Designing a minibinder against a DMP19 domain

A tryptophan sits on one of the helices of our target, the DNA mimic protein DMP19 C-terminal domain-containing protein from Undibacterium sp. YM2. Around it, helices and loops offer a mixture of hydrophobic, polar and acidic side chains.

The target sequence is: MSSREEMKKFIPVPDSIFAESDAHLVFESIYFHLLKLFDHQILSPELIDEYPDFPESAKTAWYLWHFAMEVSSSGLPDYLSNHCSSVQQIKLTRHALAVVAADELKMLLDAAIPFARDVAKEYGEFSVFPQDVWFEQFDVSSSWPEPDLIAETSLRLAGLPLSSLVGTYLRAHREELQCKGGGGV

The starting binder, a minibinder of 69 residues, is: MERLERIAEKKLEKVADKSPELAERLIEMVEKGSSKEEIVDVIYKHVEETGDLELLYNGLFFVEYEFAR

In silico complex, binder last:
Amino acid sequence: MSSREEMKKFIPVPDSIFAESDAHLVFESIYFHLLKLFDHQILSPELIDEYPDFPESAKTAWYLWHFAMEVSSSGLPDYLSNHCSSVQQIKLTRHALAVVAADELKMLLDAAIPFARDVAKEYGEFSVFPQDVWFEQFDVSSSWPEPDLIAETSLRLAGLPLSSLVGTYLRAHREELQCKGGGGV
Amino acid sequence: MERLERIAEKKLEKVADKSPELAERLIEMVEKGSSKEEIVDVIYKHVEETGDLELLYNGLFFVEYEFAR
């Protein structure tokens, strides 16, 4: 976790990041900025929510980069079964998808939430779940009528489509990310 | 911890699918006791050459797990 007793401080995003012509490169660059701030700690991405100094747009980028990397690599069902996220992280990611208007991905995640909620109620936090329960719920479960289609669709949408939406959102929040007025809320 | 270990192994497999050489180097560096910083630098250098952000994520996940266990 943070190595300091005081809250982790947000370092403003440099102007040069917003010179990128492609929105998805803005997203990529801001994620690299955040990754350095967290000393490459990616195992508990929801912890950024505990740092009130971080702007909401930075938190949105952080949650969605983790989501994008997991889903574009393995698809949404596999993302949920791999336990790269907590129930809290999934809730924050769902909100972030809405914020960047990634509506189809949000709909797919919403379809998965009943399974995540039911498993979390039975087993507690995701980090201690039996993997077999997740695989059977998401990979072969009849409760998910089209798990292969959901995996394929989410994998495609989590790539360039999502990264472009996030980059566009981040451009729109440039002043916040540059800390105009020390966190300009 | 057993579940996180399985996930980390899957991440290493994803690295190996794209670059068996990088995956082998990461394992070797961990086994030889290289610092986290040195291993992270190797991953970033490879990603700078390839542009593969999924490989960055999967490699970092593996390394973070190895240094957390």

Every structure and verdict here comes from computation, and no affinity has been measured. Each round changes the binder and compares the result with the incumbent, the best design so far, which at first is the starting sequence.

Problem: Would Tyr57→Ile together with Phe61→Lys disrupt binding to the target?

Solution: Yes, predicted binding is severely disrupted, and the pair is dropped. Both positions lie on the binder's fourth helix. Tyr57 rests against target Ile42, Trp65, His66, Met69 and Glu70, and hydrogen-bonds to that glutamate, while Phe61 covers target Ile42 and Leu43. The variant cannot be placed reliably. Losing two aromatic rings probably empties much of the interface, though we cannot divide the blame.

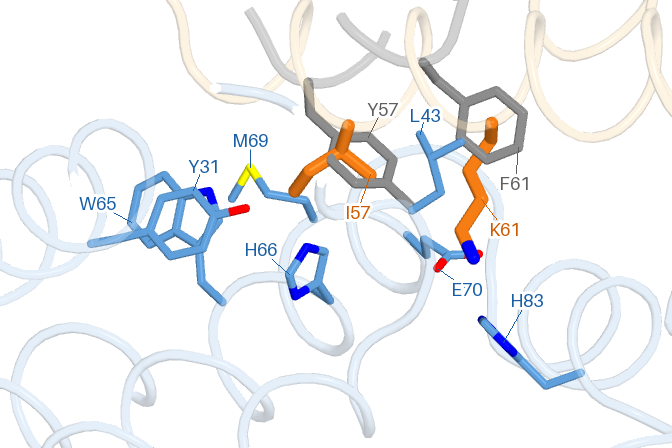
Tyr57→Ile and Phe61→Lys near target Leu43, Trp65, His66, Met69 and Glu70, with old side chains gray, new ones orange and target residues blue. The close-ups each come from a single predicted structure, whose polar contacts are dashed; the text follows the consensus of the predictions, so the two can differ.

Problem: Does a variant with Tyr57→Ile and Tyr65→Lys hold on to the target more tightly?

Solution: Seemingly not; its modelled grip loosens greatly, and we discard it. Binder Tyr65, further along the fourth helix, only grazes target Leu43. No dependable complex emerges, and suspicion falls on the loss of the much better connected Tyr57, although this round does not isolate it.

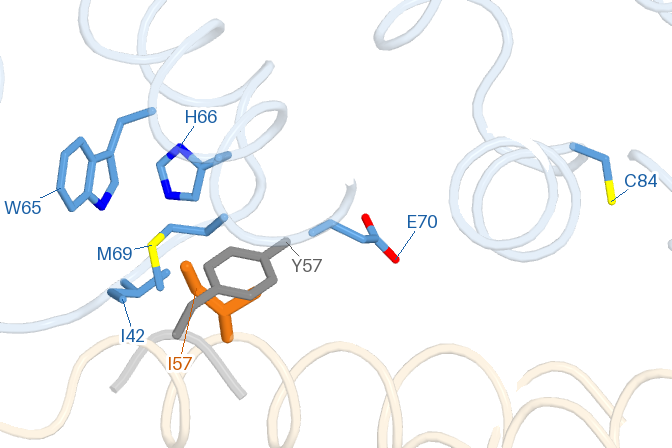
Tyr57→Ile beside target Ile42, Trp65, His66, Met69 and Glu70.

Problem: Does Phe61→Asn weaken or strengthen the binder's grip?

Solution: It weakens the predicted grip, so the phenylalanine stays. With asparagine, the binder's position on the target becomes uncertain. A small polar amide is presumably a poor substitute for a ring lying against two greasy side chains, target Ile42 and Leu43.

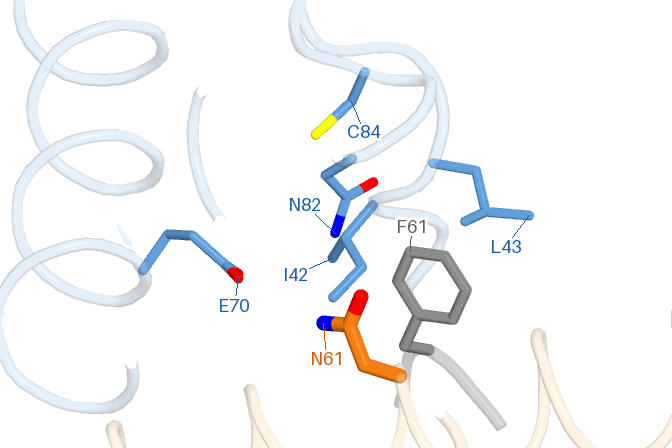
Phe61→Asn beside target Ile42 and Leu43.

Problem: With Lys14→Pro and Leu53→Met, does the binder lose or gain affinity relative to the incumbent?

Solution: It is predicted to lose affinity and is set aside. Binder Lys14, in the first helix, brushes target Ser73 and Ser74; Leu53, in the fourth, leans on target Glu28 and Phe32. The variant yields no trustworthy arrangement. Proline lacks the backbone NH that a helix uses for hydrogen bonding, making it a plausible culprit, but the methionine may contribute.

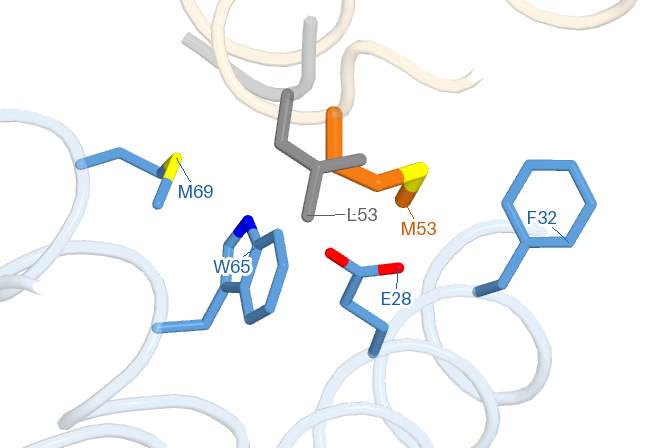
Leu53→Met among target Glu28, Phe32, Trp65 and Met69.

Problem: Is Leu53→Lys harmful or helpful to the complex?

Solution: Neither; it is computed to be roughly neutral, and we retain leucine. Lysine preserves the packing against target Glu28 and Phe32 and adds a salt bridge to Glu28. Elsewhere, binder Leu60 meets target His40, while binder Glu54 slips off target Ser73. The lysine's hydrocarbon stem apparently stands in for leucine, yet the extra charge pair brings no net reward.

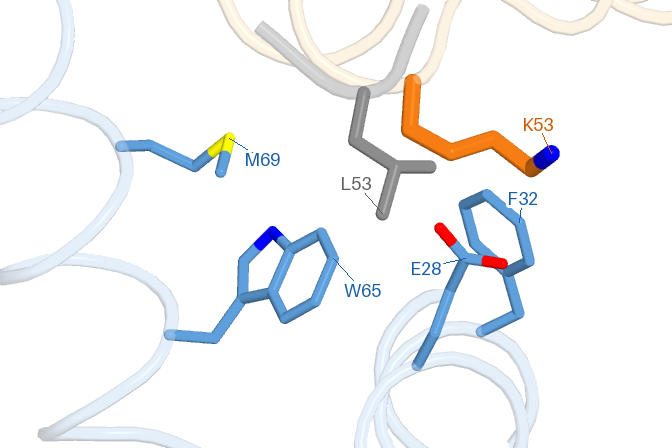
Leu53→Lys with target Glu28, Phe32, Trp65 and Met69.

Problem: Is the combination of Lys10→Met and Tyr44→Lys affinity-enhancing, affinity-reducing or affinity-neutral?

Solution: Affinity-reducing, by prediction, and the incumbent stands. Binder Lys10, in the first helix, hardly reaches target Asn82, whereas Tyr44, in the third, both packs against and hydrogen-bonds to target His40. The variant has no well-defined placement. Losing the ring beside that histidine is the likelier cause, but neither change is tested alone.

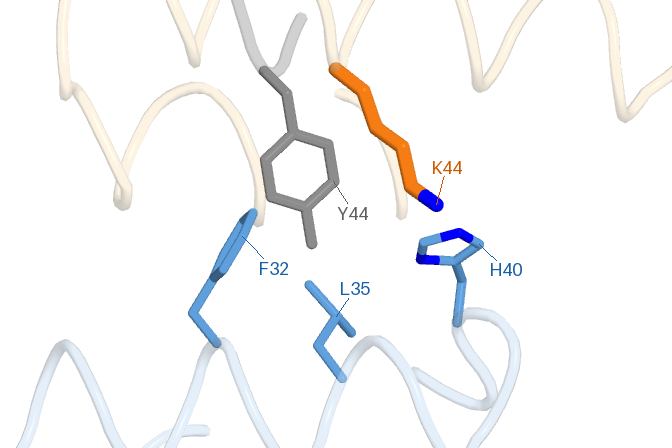
Tyr44→Lys near target Phe32, Leu35 and His40.

Problem: Would Arg6→Leu with Tyr57→Arg disrupt binding?

Solution: Yes, the model points to a large loss, and both are rejected. Binder Arg6, in the first helix, has no lasting contact with the target, which again directs attention to position 57. Arginine could in principle pair with target Glu70, but no convincing complex appears. A flexible, charged chain probably cannot fill the tyrosine's partly hydrophobic seat.

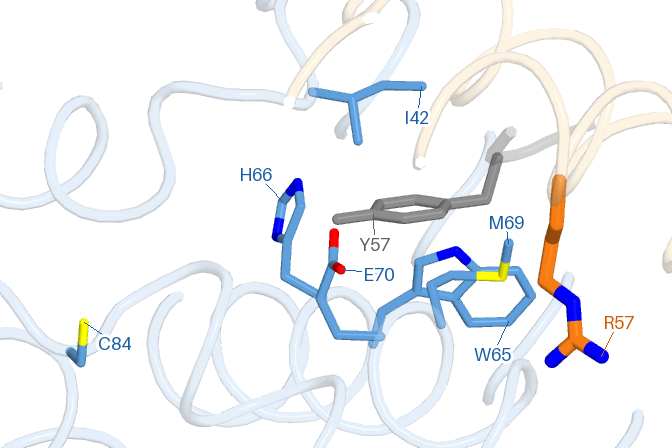
Tyr57→Arg facing target Ile42, Trp65, His66, Met69 and Glu70.

Problem: Does the Glu64→Asp variant hold on more tightly?

Solution: Seemingly yes, by a wide predicted margin, and it becomes the incumbent. On the binder's fourth helix, Glu64 lies against the target loop of Gln41, Ile42 and Leu43. Aspartate keeps the packing with Gln41 and Leu43 and hydrogen-bonds to the backbone of Ile42 and Leu43. The charge is unchanged, so the likely lesson is reach: one methylene fewer puts the carboxylate where backbone NH groups can meet it. Binder Lys14 also gains a hydrogen bond to the backbone of target Ser73, and binder Leu60 settles against target His40.

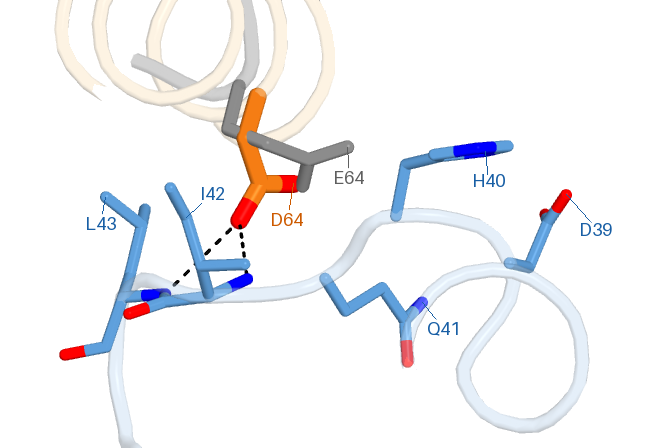
Glu64→Asp at the target loop from Asp39 to Leu43.

Problem: Does Leu60→Ser weaken or strengthen the grip?

Solution: It weakens the computed grip sharply, and we keep leucine. In the incumbent, this fourth-helix residue presses on target Leu35 and His40; serine merely skims those two and Ile42, probably leaving a hydrophobic space underfilled. Other contacts shift too: binder Leu56 picks up target Leu35, but binder Tyr44 leaves target Phe32 and binder Lys14 loses its bond to target Ser73.

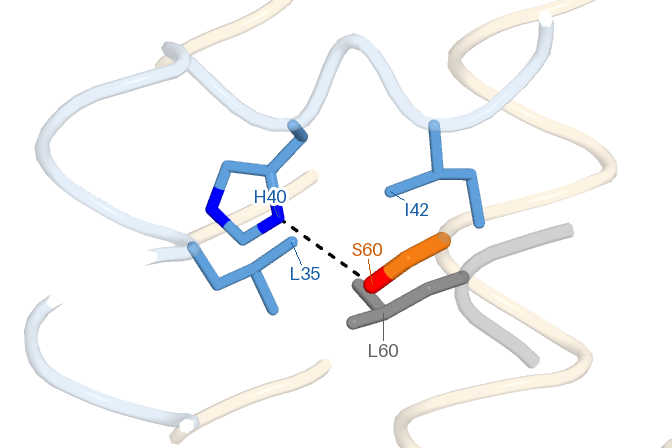
Leu60→Ser between target Leu35, His40 and Ile42.

Problem: Does the Tyr57→Leu variant lose or gain affinity?

Solution: It loses a great deal of predicted affinity, so tyrosine remains. Leucine finds target Tyr31 and Trp65 and keeps Met69, but gives up Ile42, His66 and Glu70, including the hydrogen bond. New links from binder Lys10 to target Asp78 and Asn82 do not make up the difference. Here position 57 changes alone, and hydrophobicity is evidently insufficient: the site seems to need the ring's breadth, its hydroxyl, or both.

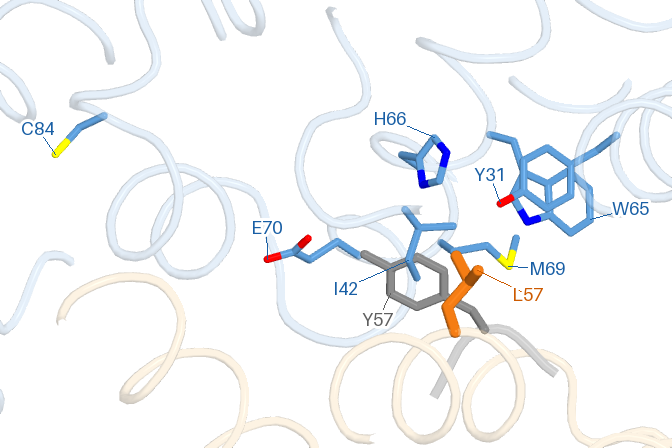
Tyr57→Leu among target Tyr31, Ile42, Trp65, His66, Met69 and Glu70.

Problem: Is Leu60→Met harmful or helpful?

Solution: Harmful in the model, and it is not adopted. Methionine keeps target His40 but lets go of Leu35, while binder Lys14 trades its hydrogen bond to target Ser73 for one to Ser74. Being hydrophobic, methionine may suit this spot better than serine, yet its long, flexible chain seems to fit less snugly than leucine.

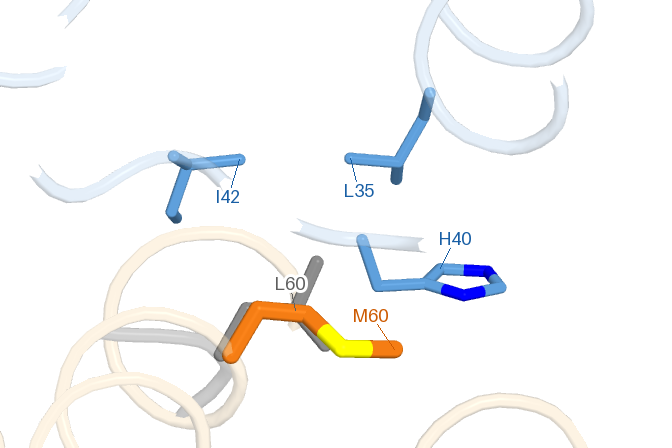
Leu60→Met alongside target Leu35, His40 and Ile42.

Problem: How should we categorise the effect of Leu60→Asn on affinity?

Solution: As strongly affinity-reducing in the calculation, leaving the incumbent in place. The leucine's contacts with target Leu35 and His40 give way to a complex too uncertain to interpret. Asparagine is close to leucine in size and shape, which suggests that polarity is the trouble.

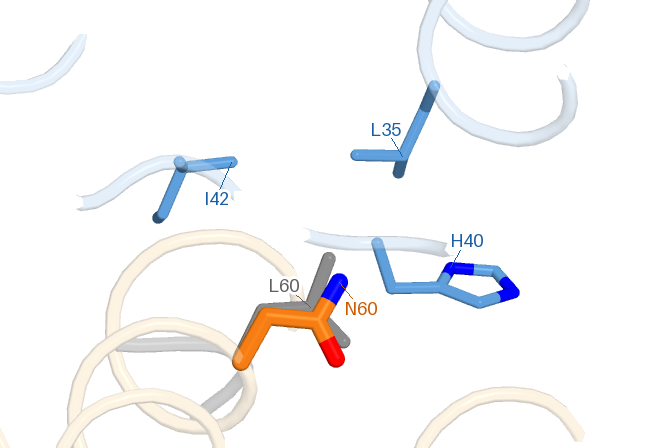
Leu60→Asn near target Leu35, His40 and Ile42.

Problem: Would Ala68→Leu disrupt binding?

Solution: No, predicted binding looks undisturbed, but with no clear gain we stay with alanine. At the end of the binder's fourth helix, Ala68 only just reaches target Leu43. Leucine makes fuller contact there, and binder Leu60 adds target Ile42. Extra packing at this edge appears to count for little.

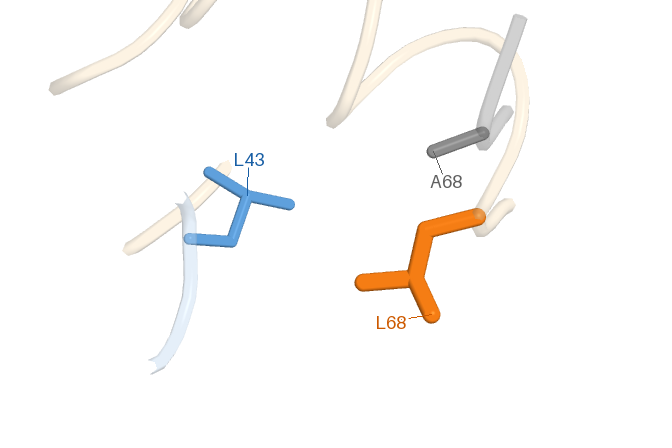
Ala68→Leu next to target Leu43.

Problem: Does the Leu56→Pro variant hold on more tightly?

Solution: Seemingly not; the modelled grip is far looser, and the change is dropped. Binder Leu56 rests on target Phe32, whereas proline makes no consistent contact. Nearby, binder Glu54 loses its packing and hydrogen bond with target Ser72. Proline probably both removes a hydrophobic contact and distorts the fourth helix, and a new contact between binder Arg3 and target Phe126 does not rescue it.

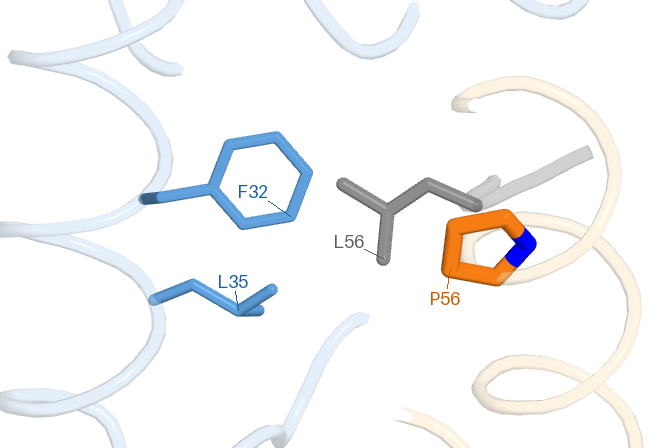
Leu56→Pro near target Phe32 and Leu35.

Problem: Do Ile7→Leu and Leu60→Val together weaken or strengthen the grip?

Solution: They strengthen the predicted grip, and both pass into the new incumbent. In the binder's first helix, Leu7 lies against target Asn82 just as isoleucine does. Val60 keeps target His40 and exchanges Leu35 for Ile42. Binder Lys10 also gains a hydrogen bond to target Asn82, and binder Lys36 comes to rest on target His40. A compact, branched hydrophobe at 60 fits the earlier rounds, but we cannot credit either change separately.

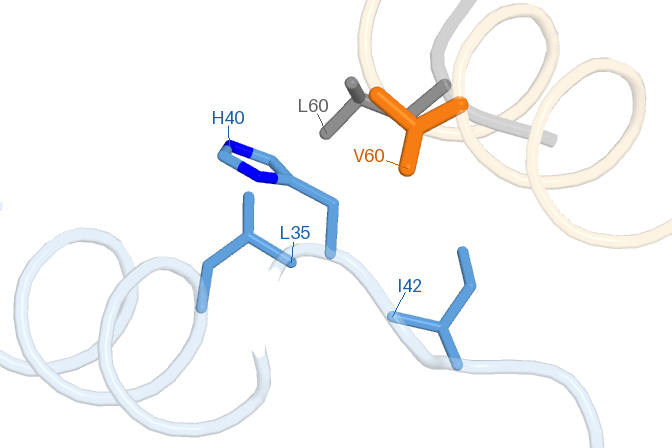
Leu60→Val with target Leu35, His40 and Ile42.

Problem: With Arg3→Lys and Phe61→Met, does the binder lose or gain affinity?

Solution: It is expected to lose affinity heavily, and neither change is kept. In the incumbent, first-helix Arg3 hydrogen-bonds to the backbone of target Asn82, and Phe61 still covers target Ile42 and Leu43. The variant finds no reliable position. Lysine has less reach than arginine and methionine lacks a flat ring, so either could be responsible.

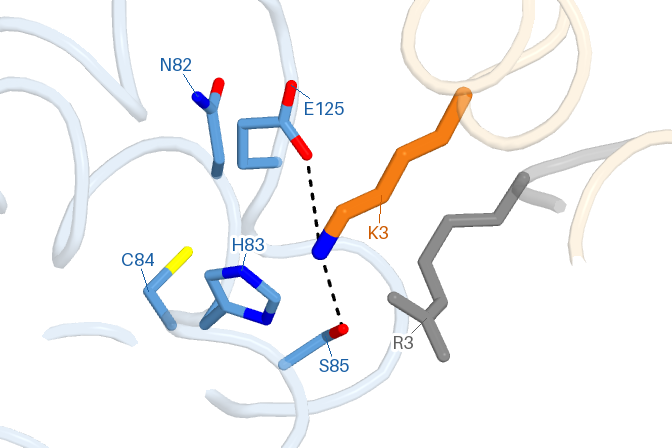
Arg3→Lys near target Asn82, His83, Cys84, Ser85 and Glu125.

The best design overall carries Ile7→Leu, Leu60→Val and Glu64→Asp. Its modelled interface is well defined, and it is predicted to bind far better than the start.

Its sequence is: MERLERLAEKKLEKVADKSPELAERLIEMVEKGSSKEEIVDVIYKHVEETGDLELLYNGVFFVDYEFAR

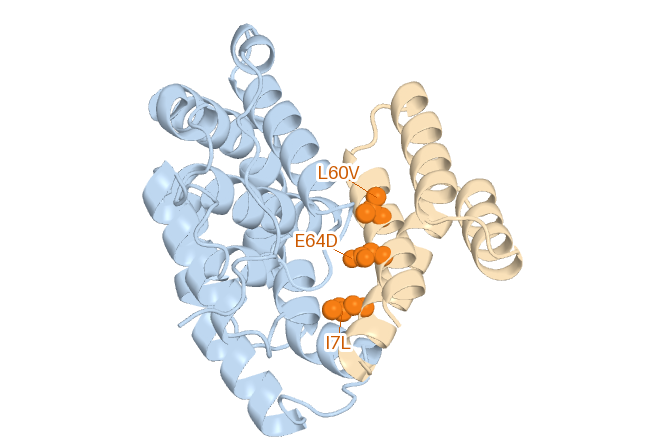
The whole final complex, with the target pale blue, the binder pale orange and the side chains that differ from the start as orange spheres.

What does this target want? The predictions favor an intact fourth helix carrying most of the interface. It needs tyrosine at 57, spanning target Ile42, His66, Met69 and Glu70; phenylalanine at 61, over target Ile42 and Leu43; and the short aspartate at 64, bonded to the backbone of those same two residues. A branched hydrophobe at 60 suits target His40 and its neighbours, as leucine at 56 suits target Phe32.

In support, the final model sets binder Tyr44 against target His40, binder Arg3 at target Asn82, and binder Lys10 and Lys11 opposite target Asp78 and Glu70, though none of these is tested alone. Position 53 tolerates lysine and position 68 leucine, without predicted benefit. The predictions argue against proline within the contacting helices, polar residues or methionine at 60, and giving up the aromatic rings at 57 and 61.